Design review of a nanobody against a YwqK family antitoxin

The target was a YwqK family antitoxin from a toxin-antitoxin system of Myxococcia, possibly a single domain of the full protein. Its site combined strands with neighboring loops and offered both hydrophobic and charged side chains.

Target sequence: MARWLSLLALAALIGCDKDCPPGTTLFKGRDKLVGRHVEVCARNGSIGRHGLYKEFYDSAGKHLARKGEYKEDQPFGLFVTYDAKGKVDAVECFDATGKRVWKDGKAKDETAGGRACL

Starting nanobody (VHH) sequence: DVQLVESGGGSVQAGGSLRLSCAASGKTSSLAAMGWFRQAPGKEREGVAAGSRSNIIVYYADSVKGRFTVSLDNAENTVYLQMNSLKPEDTALYYCAALKRRTGNLDSASSYDYWGQGTQVTVSS

A model of the two together, with the target as the first chain:
Amino acid sequence: MARWLSLLALAALIGCDKDCPPGTTLFKGRDKLVGRHVEVCARNGSIGRHGLYKEFYDSAGKHLARKGEYKEDQPFGLFVTYDAKGKVDAVECFDATGKRVWKDGKAKDETAGGRACL
Amino acid sequence: DVQLVESGGGSVQAGGSLRLSCAASGKTSSLAAMGWFRQAPGKEREGVAAGSRSNIIVYYADSVKGRFTVSLDNAENTVYLQMNSLKPEDTALYYCAALKRRTGNLDSASSYDYWGQGTQVTVSS
Repeated sequence: MARWLSLLALAALIGCDKDCPPGTTLFKGRDKLVGRHVEVCARNGSIGRHGLYKEFYDSAGKHLARKGEYKEDQPFGLFVTYDAKGKVDAVECFDATGKRVWKDGKAKDETAGGRACL
Repeated sequence: DVQLVESGGGSVQAGGSLRLSCAASGKTSSLAAMGWFRQAPGKEREGVAAGSRSNIIVYYADSVKGRFTVSLDNAENTVYLQMNSLKPEDTALYYCAALKRRTGNLDSASSYDYWGQGTQVTVSS
């Protein structure tokens, strides 16, 4: 019983890790459309974004500007925007279809005060 | 409604280099990726290299990794293939291809919506 839960918890942590989920590959570099350094997961062999997305102010990837998650090339869940000092600036929520259902432009933390998303 | 025109093919001795170009025109804003396929006589068409519009998500066939580089110039709607350390086995008709589907497979010909006429690359020993 406990070993089952431990394996599931470990798989969930790996799936929420800054690295890419199984069946995807992490790509890093300057995104020519965004104009910033990004780290993005995509399905193996595909251009479909799936998993973690990070966008940085600097080319070395030290100062996070925005992060979130994609599922099948659609934004999903919370996207957090940071100011240049690393403080949360805004939070957006995207539903399972990739539609933004709310935005908090005055958010003080990455969860927008625990506001429900999904 | 997208036209693709390849250039830069030719003959070269083994160990040499060539650079292929493919210019896209028409409704190019619909394109999500561009890439290169090749077909040698008597063989199936195979994927060589391709990249997403961001130029971040890329694919290379194992046989060309480290020797070939794909790059996209979005301002010119042009994809390039830099081919270094060419081998006789690289001899083929090289096709430019473009795909609209944002979740398309870069290595699969069936994912591509538009194709060029091809440009011949011949590598002699």

Residues were numbered sequentially along each chain, not by an antibody scheme. Every structure and every shift in binding came from computation, and none was measured.

In the starting model, binder Ala33 in CDR1, Ser52 and Ile57 in CDR2, and Leu106 in CDR3 gathered around target Ile47. CDR2 also reached target Phe27 and the stretch leading to Lys32. CDR3 formed hydrogen bonds with target Gly45 and Ser46 and a salt bridge with target Asp73. This design was the first running best.

One would expect the variant with p.Ser54Asn and p.Ile56Glu to bind the target more weakly than the running best. Binder Ser54 had shared a backbone hydrogen bond with target Lys32, while binder Ile56 had lain against target Phe27, Gly29, Arg30 and Asp31. The variant could not be placed reliably on the target. A carboxylate beside an aromatic ring and an aspartate may have been costly, but the two changes were not separated.

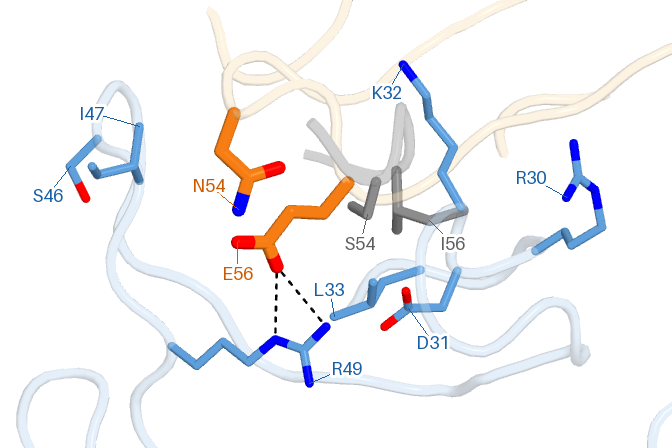
The p.Ile56Glu and p.Ser54Asn changes near target Arg30, Asp31, Lys32 and Leu33, with old side chains in gray, new ones in orange and target residues in blue. These views use one predicted model apiece and draw its polar contacts as dashes; the text counts only contacts that most of the models share.

Assessed for binding to the target, the variant with p.Ser54Trp and p.Ile56Lys was predicted to bind far less strongly than the running best. The same binder positions now carried a bulky ring and a long, positive side chain, and no dependable binding geometry emerged. Crowding near target Lys32 or burial of charge near target Phe27 could each have contributed.

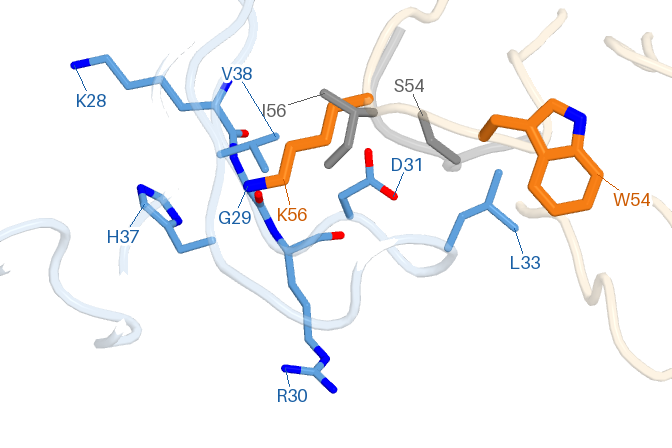
The p.Ile56Lys and p.Ser54Trp changes, overlaid on the earlier design's pose, with target Arg30, Asp31, Leu33 and Val38.

For p.Ile57Val with p.Gly104Asp, the computed binding verdict was strongly unfavorable. Binder Ile57 had rested on target Phe27, Ala42 and Ile47, and the backbone of binder Gly104 had hydrogen-bonded to target Ser46. The new contacts remained uncertain. Valine removed a carbon from a hydrophobic contact, while aspartate added bulk and charge to a flexible position, and either might explain the loss.

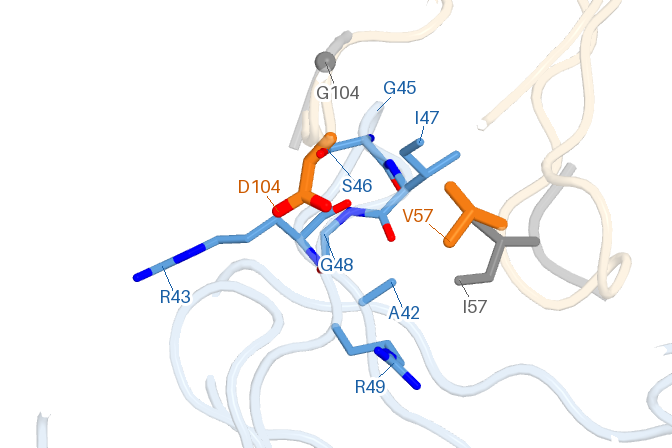
The p.Ile57Val and p.Gly104Asp changes, overlaid on the earlier design's pose, with target Ala42, Gly45, Ser46 and Ile47.

The p.Ser54Ile variant was modelled as a weaker binder than the running best. The backbone hydrogen bond with target Lys32 disappeared, and the isoleucine only grazed target Asp31 and Leu33. Binder Ile56 traded target Arg30 for Lys28, Val38 and Val40. Binder Arg102 lost its salt bridge with target Asp73, though it also escaped the like charge of target Arg49. These scattered effects suggested that the larger side chain had shifted how the nanobody sat.

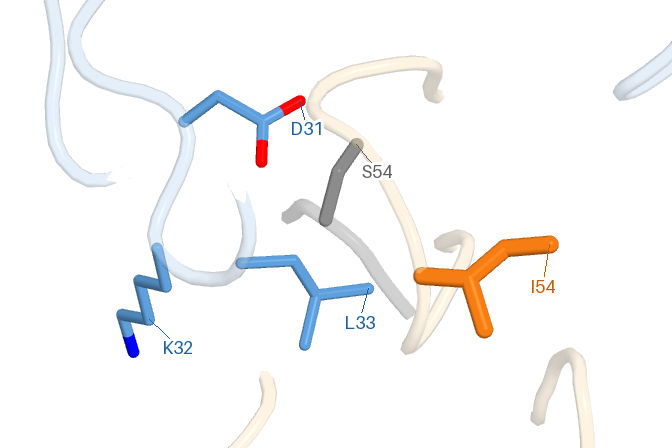
The p.Ser54Ile change with target Asp31, Lys32 and Leu33.

The variant with p.Ser52Thr and p.Arg102Gln was expected to show much weaker binding than the running best. Binder Ser52 had touched target Ile47, and binder Arg102 had paired with target Asp73 despite lying close to target Arg49. Threonine added a methyl group and glutamine removed the charge. With no trustworthy model of the new complex, neither change could be singled out.

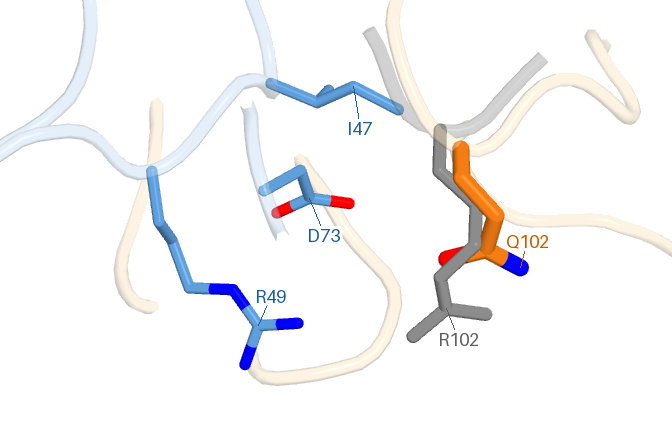
The p.Arg102Gln change with target Ile47, Arg49 and Asp73.

Predicted affinity after p.Thr103Val stood far below that of the running best. Binder Thr103 had only brushed target Ser46, Glu72 and Asp73, and the variant had no convincing placement, so the contacts did not explain so large a drop. Valine has nearly the shape of threonine but lacks its hydroxyl, which hinted that polarity mattered beside these polar target residues.

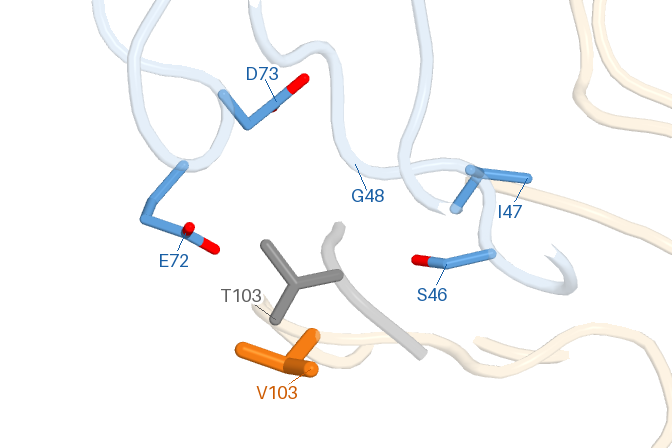
The p.Thr103Val change, overlaid on the earlier design's pose, with target Ser46, Glu72 and Asp73.

One would expect the p.Ser52Ile variant to bind much more weakly than the running best. The binder's serine had sat against target Ile47, and the isoleucine's position could not be established. A hydrophobic partner often suits isoleucine, but binder Ala33, Ile57 and Leu106 already surrounded that target residue and probably left little room.

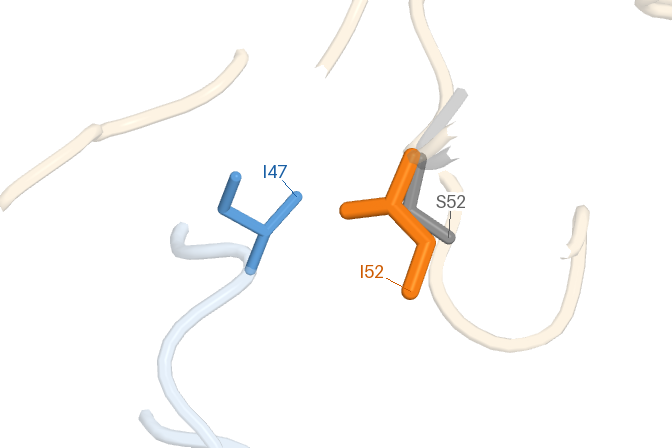
The p.Ser52Ile change, overlaid on the earlier design's pose, with target Ile47.

When p.Gly104Pro was assessed, the variant was computed to bind less strongly than the running best. Binder Gly104 had used its backbone to hydrogen-bond with target Ser46, and no reliable arrangement was found with proline. Proline lacks an amide hydrogen and restricts backbone angles, so it may have disturbed that bond or the loop shape supporting it.

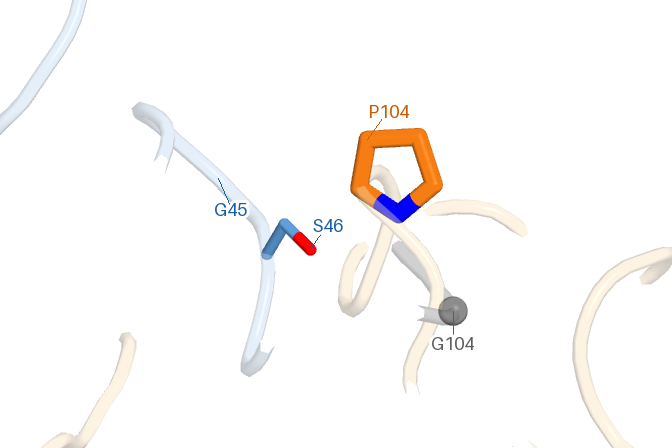
The p.Gly104Pro change, overlaid on the earlier design's pose, with target Gly45 and Ser46.

For p.Arg53Ser, the predicted binding verdict was heavily unfavorable. Binder Arg53 had made only glancing contact with target Leu33, and the variant's fit to the target was unresolved. That contact did not account for the outcome. The arginine may instead have supported the shape of CDR2 or supplied useful charge.

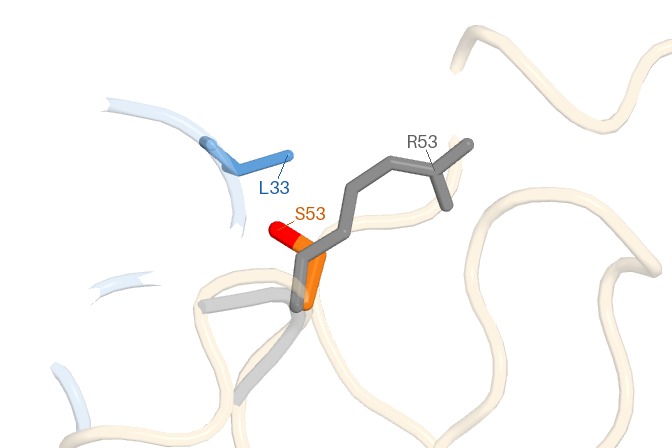
The p.Arg53Ser change, overlaid on the earlier design's pose, with target Leu33.

The p.Ser52Tyr variant was, by prediction, a far weaker binder than the running best. An aromatic ring replaced the small binder side chain next to target Ile47, and the complex could no longer be modelled with confidence. Tyrosine kept a hydroxyl yet fared poorly, as isoleucine had, which pointed to size as the likely problem.

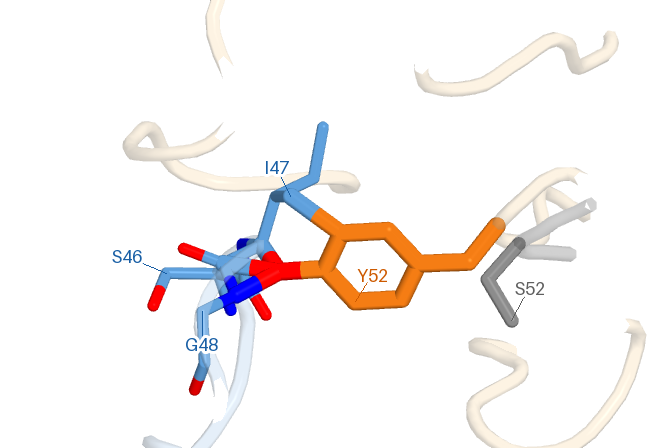
The p.Ser52Tyr change with target Ser46, Ile47 and Gly48.

The p.Arg102Asn variant was expected to show far weaker binding than the running best. Its contacts were uncertain, but a short, neutral asparagine could not reproduce the arginine's salt bridge with target Asp73. Any relief from repulsion by target Arg49 apparently did not compensate. This agreed with the earlier glutamine variant, and here the position was tested alone.

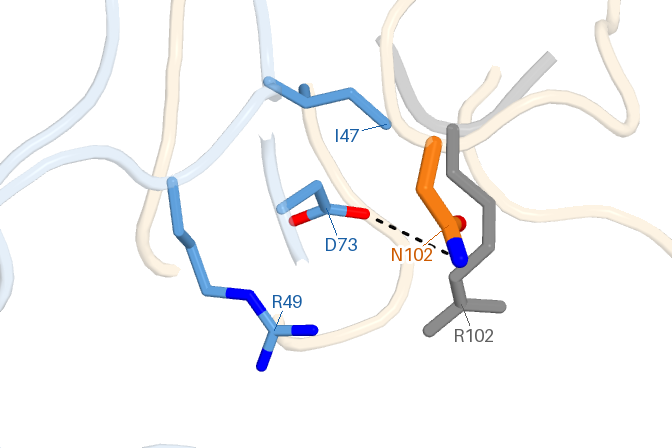
The p.Arg102Asn change with target Ile47, Arg49 and Asp73.

Computed affinity after p.Ile56Val stood above that of the running best. The binder's valine kept the contacts with target Phe27 and Asp31, gave up Gly29 and Arg30, and reached Val38. A shorter side chain that remained branched and hydrophobic seemed to settle better on these strands. The change was carried forward in the new running best.

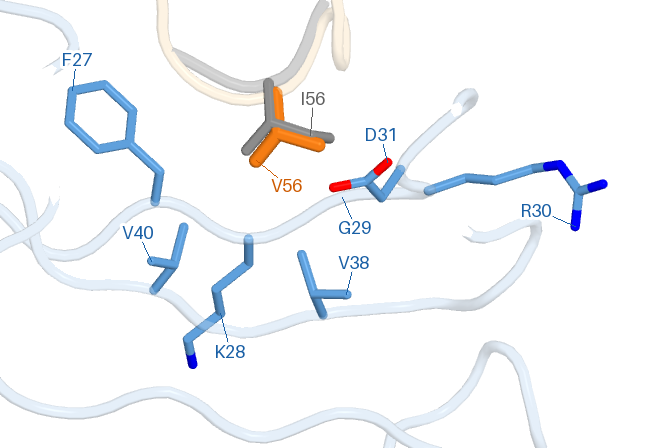
The p.Ile56Val change with target Phe27, Gly29, Arg30, Asp31 and Val38.

One would expect the p.Thr103Gln variant to bind about as tightly as the running best. The threonine's faint contacts with target Ser46, Glu72 and Asp73 gave way to a glutamine with no persistent partner on the target. Its tolerance fitted a preference for polarity here, although valine had been tested before binder position 56 changed. The glutamine was not kept.

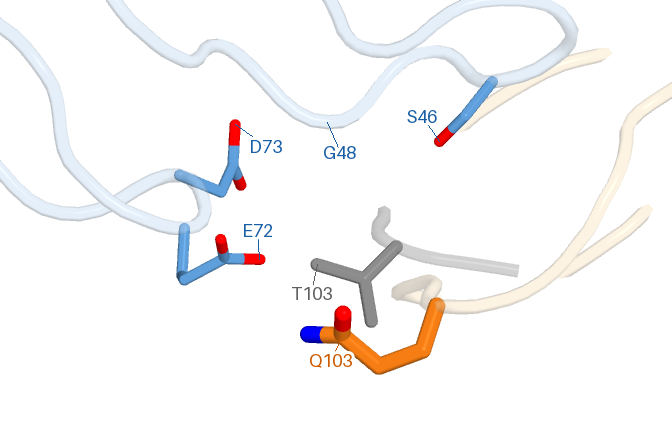
The p.Thr103Gln change with target Ser46, Gly48, Glu72 and Asp73.

On assessment, the p.Ser52Lys variant was predicted to bind far less strongly than the running best. Lysine brought length and charge to the binder position beside target Ile47, and no credible bound arrangement resulted. Aliphatic, aromatic and charged replacements had now all scored poorly, most simply because each was larger than serine.

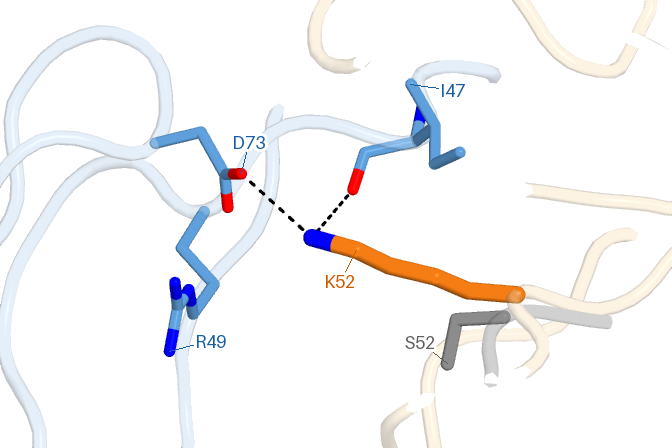
The p.Ser52Lys change with target Ile47, Arg49 and Asp73.

For p.Asn55Trp with p.Ser111Asp, the modelled binding verdict was strongly favorable. Binder Trp55 lay against target Lys32, as the asparagine had, while binder position 111 had no lasting target contact before or after. New contacts joined binder Ser54 to target Leu33 and binder framework residue Leu72 to target Lys32, and the backbone of binder Thr103 hydrogen-bonded to target Ser46. In exchange, binder Ile57 left target Val40, and binder Arg102 lost its contact with target Ile47 and its backbone hydrogen bond with target Gly48.

An indole offers a broad face to a lysine's hydrocarbon chain and positive charge, making the tryptophan a plausible contributor. Neither change was tested alone, however, so the credit belonged to the pair. Both joined Val56 in the running best.

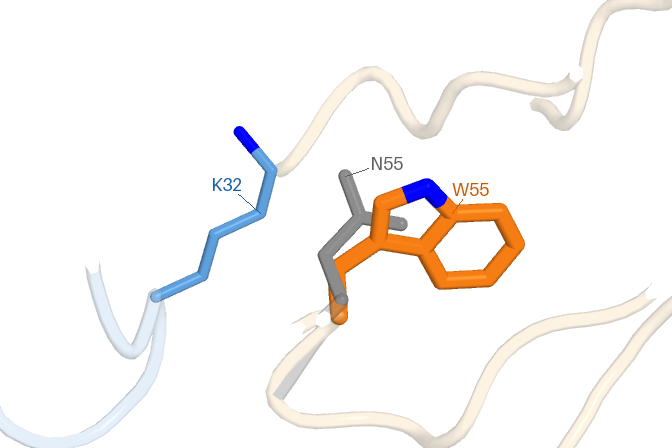
The p.Asn55Trp change with target Lys32.

The p.Ser54Trp variant was computed to be a much weaker binder than the running best. The tryptophan still touched target Leu33, but the backbone hydrogen bond with target Lys32 was gone. Binder Arg53 also lost target Leu33, and binder Leu72 lost target Lys32. As with isoleucine at this position, added bulk appeared to prevent the close approach that the two backbones needed.

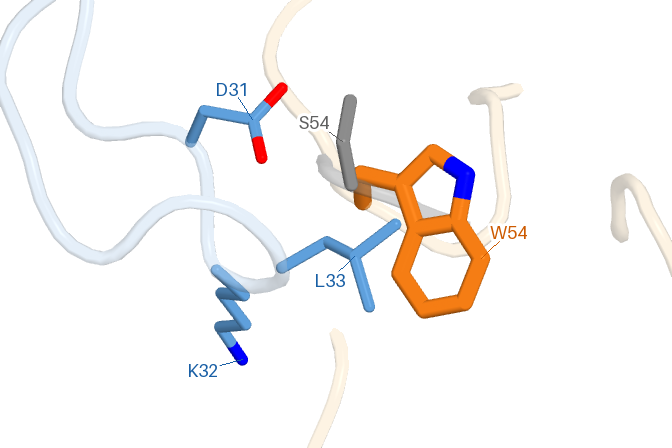
The p.Ser54Trp change with target Asp31, Lys32 and Leu33.

The p.Asp107Thr variant was expected to show stronger binding than the running best. Both the old and new binder residues only skimmed target Gly45, but binder Arg102 gained a hydrogen bond to the backbone of target Asp73. The benefit therefore looked indirect, perhaps because removing a negative charge from CDR3 let the arginine adjust. The change was kept.

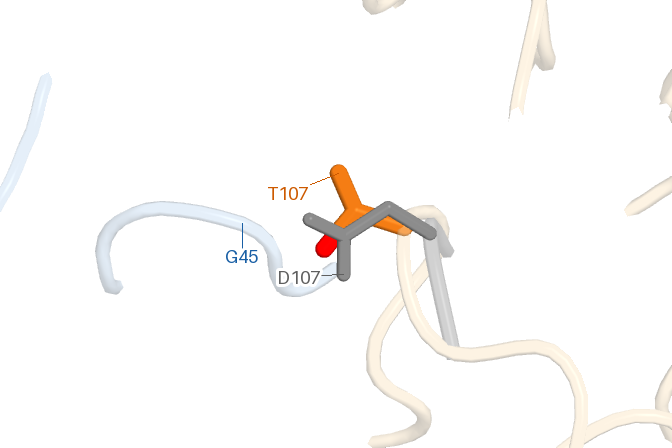
The p.Asp107Thr change with target Gly45.

The overall best design carried p.Asn55Trp, p.Ile56Val, p.Asp107Thr and p.Ser111Asp, and it was predicted to bind far better than the starting nanobody.

Final sequence: DVQLVESGGGSVQAGGSLRLSCAASGKTSSLAAMGWFRQAPGKEREGVAAGSRSWVIVYYADSVKGRFTVSLDNAENTVYLQMNSLKPEDTALYYCAALKRRTGNLTSASDYDYWGQGTQVTVSS

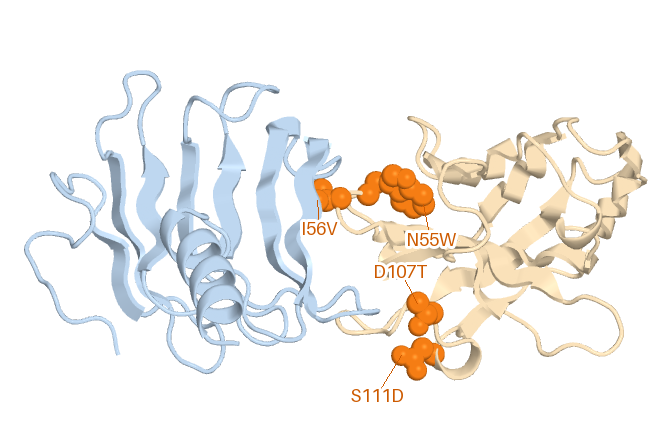
The whole final complex, with the target in pale blue, the binder in pale orange and the side chains that differ from the start as orange spheres.

Taken together, the predictions favored a binder that enclosed target Ile47 with Ala33, Ser52, Ile57 and Leu106, and covered target Phe27 with Val56, Ile57 and Tyr59. Binder position 56 did best with a compact hydrophobic side chain. Target Lys32 was held by binder Trp55 and Leu72 and by a backbone hydrogen bond from a small Ser54, while binder Arg53 and Ser54 met target Leu33. The support for Trp55 came only in combination with Asp111.

In CDR3, the predictions favored a long, positive Arg102 facing target Asp73, a polar residue at 103, glycine at 104 and threonine over aspartate at 107. The backbones of binder Thr103, Gly104 and Leu106 hydrogen-bonded along the target loop from Gly45 to Ile47, so preserving the shape of CDR3 seemed important. The predictions argued against enlarging binder Ser52 or Ser54, replacing Arg53 or Arg102 with short neutral residues, and placing valine at 103 or proline at 104. Charge at binder position 56, valine at 57 and aspartate at 104 also looked unpromising, though each was seen only alongside another change.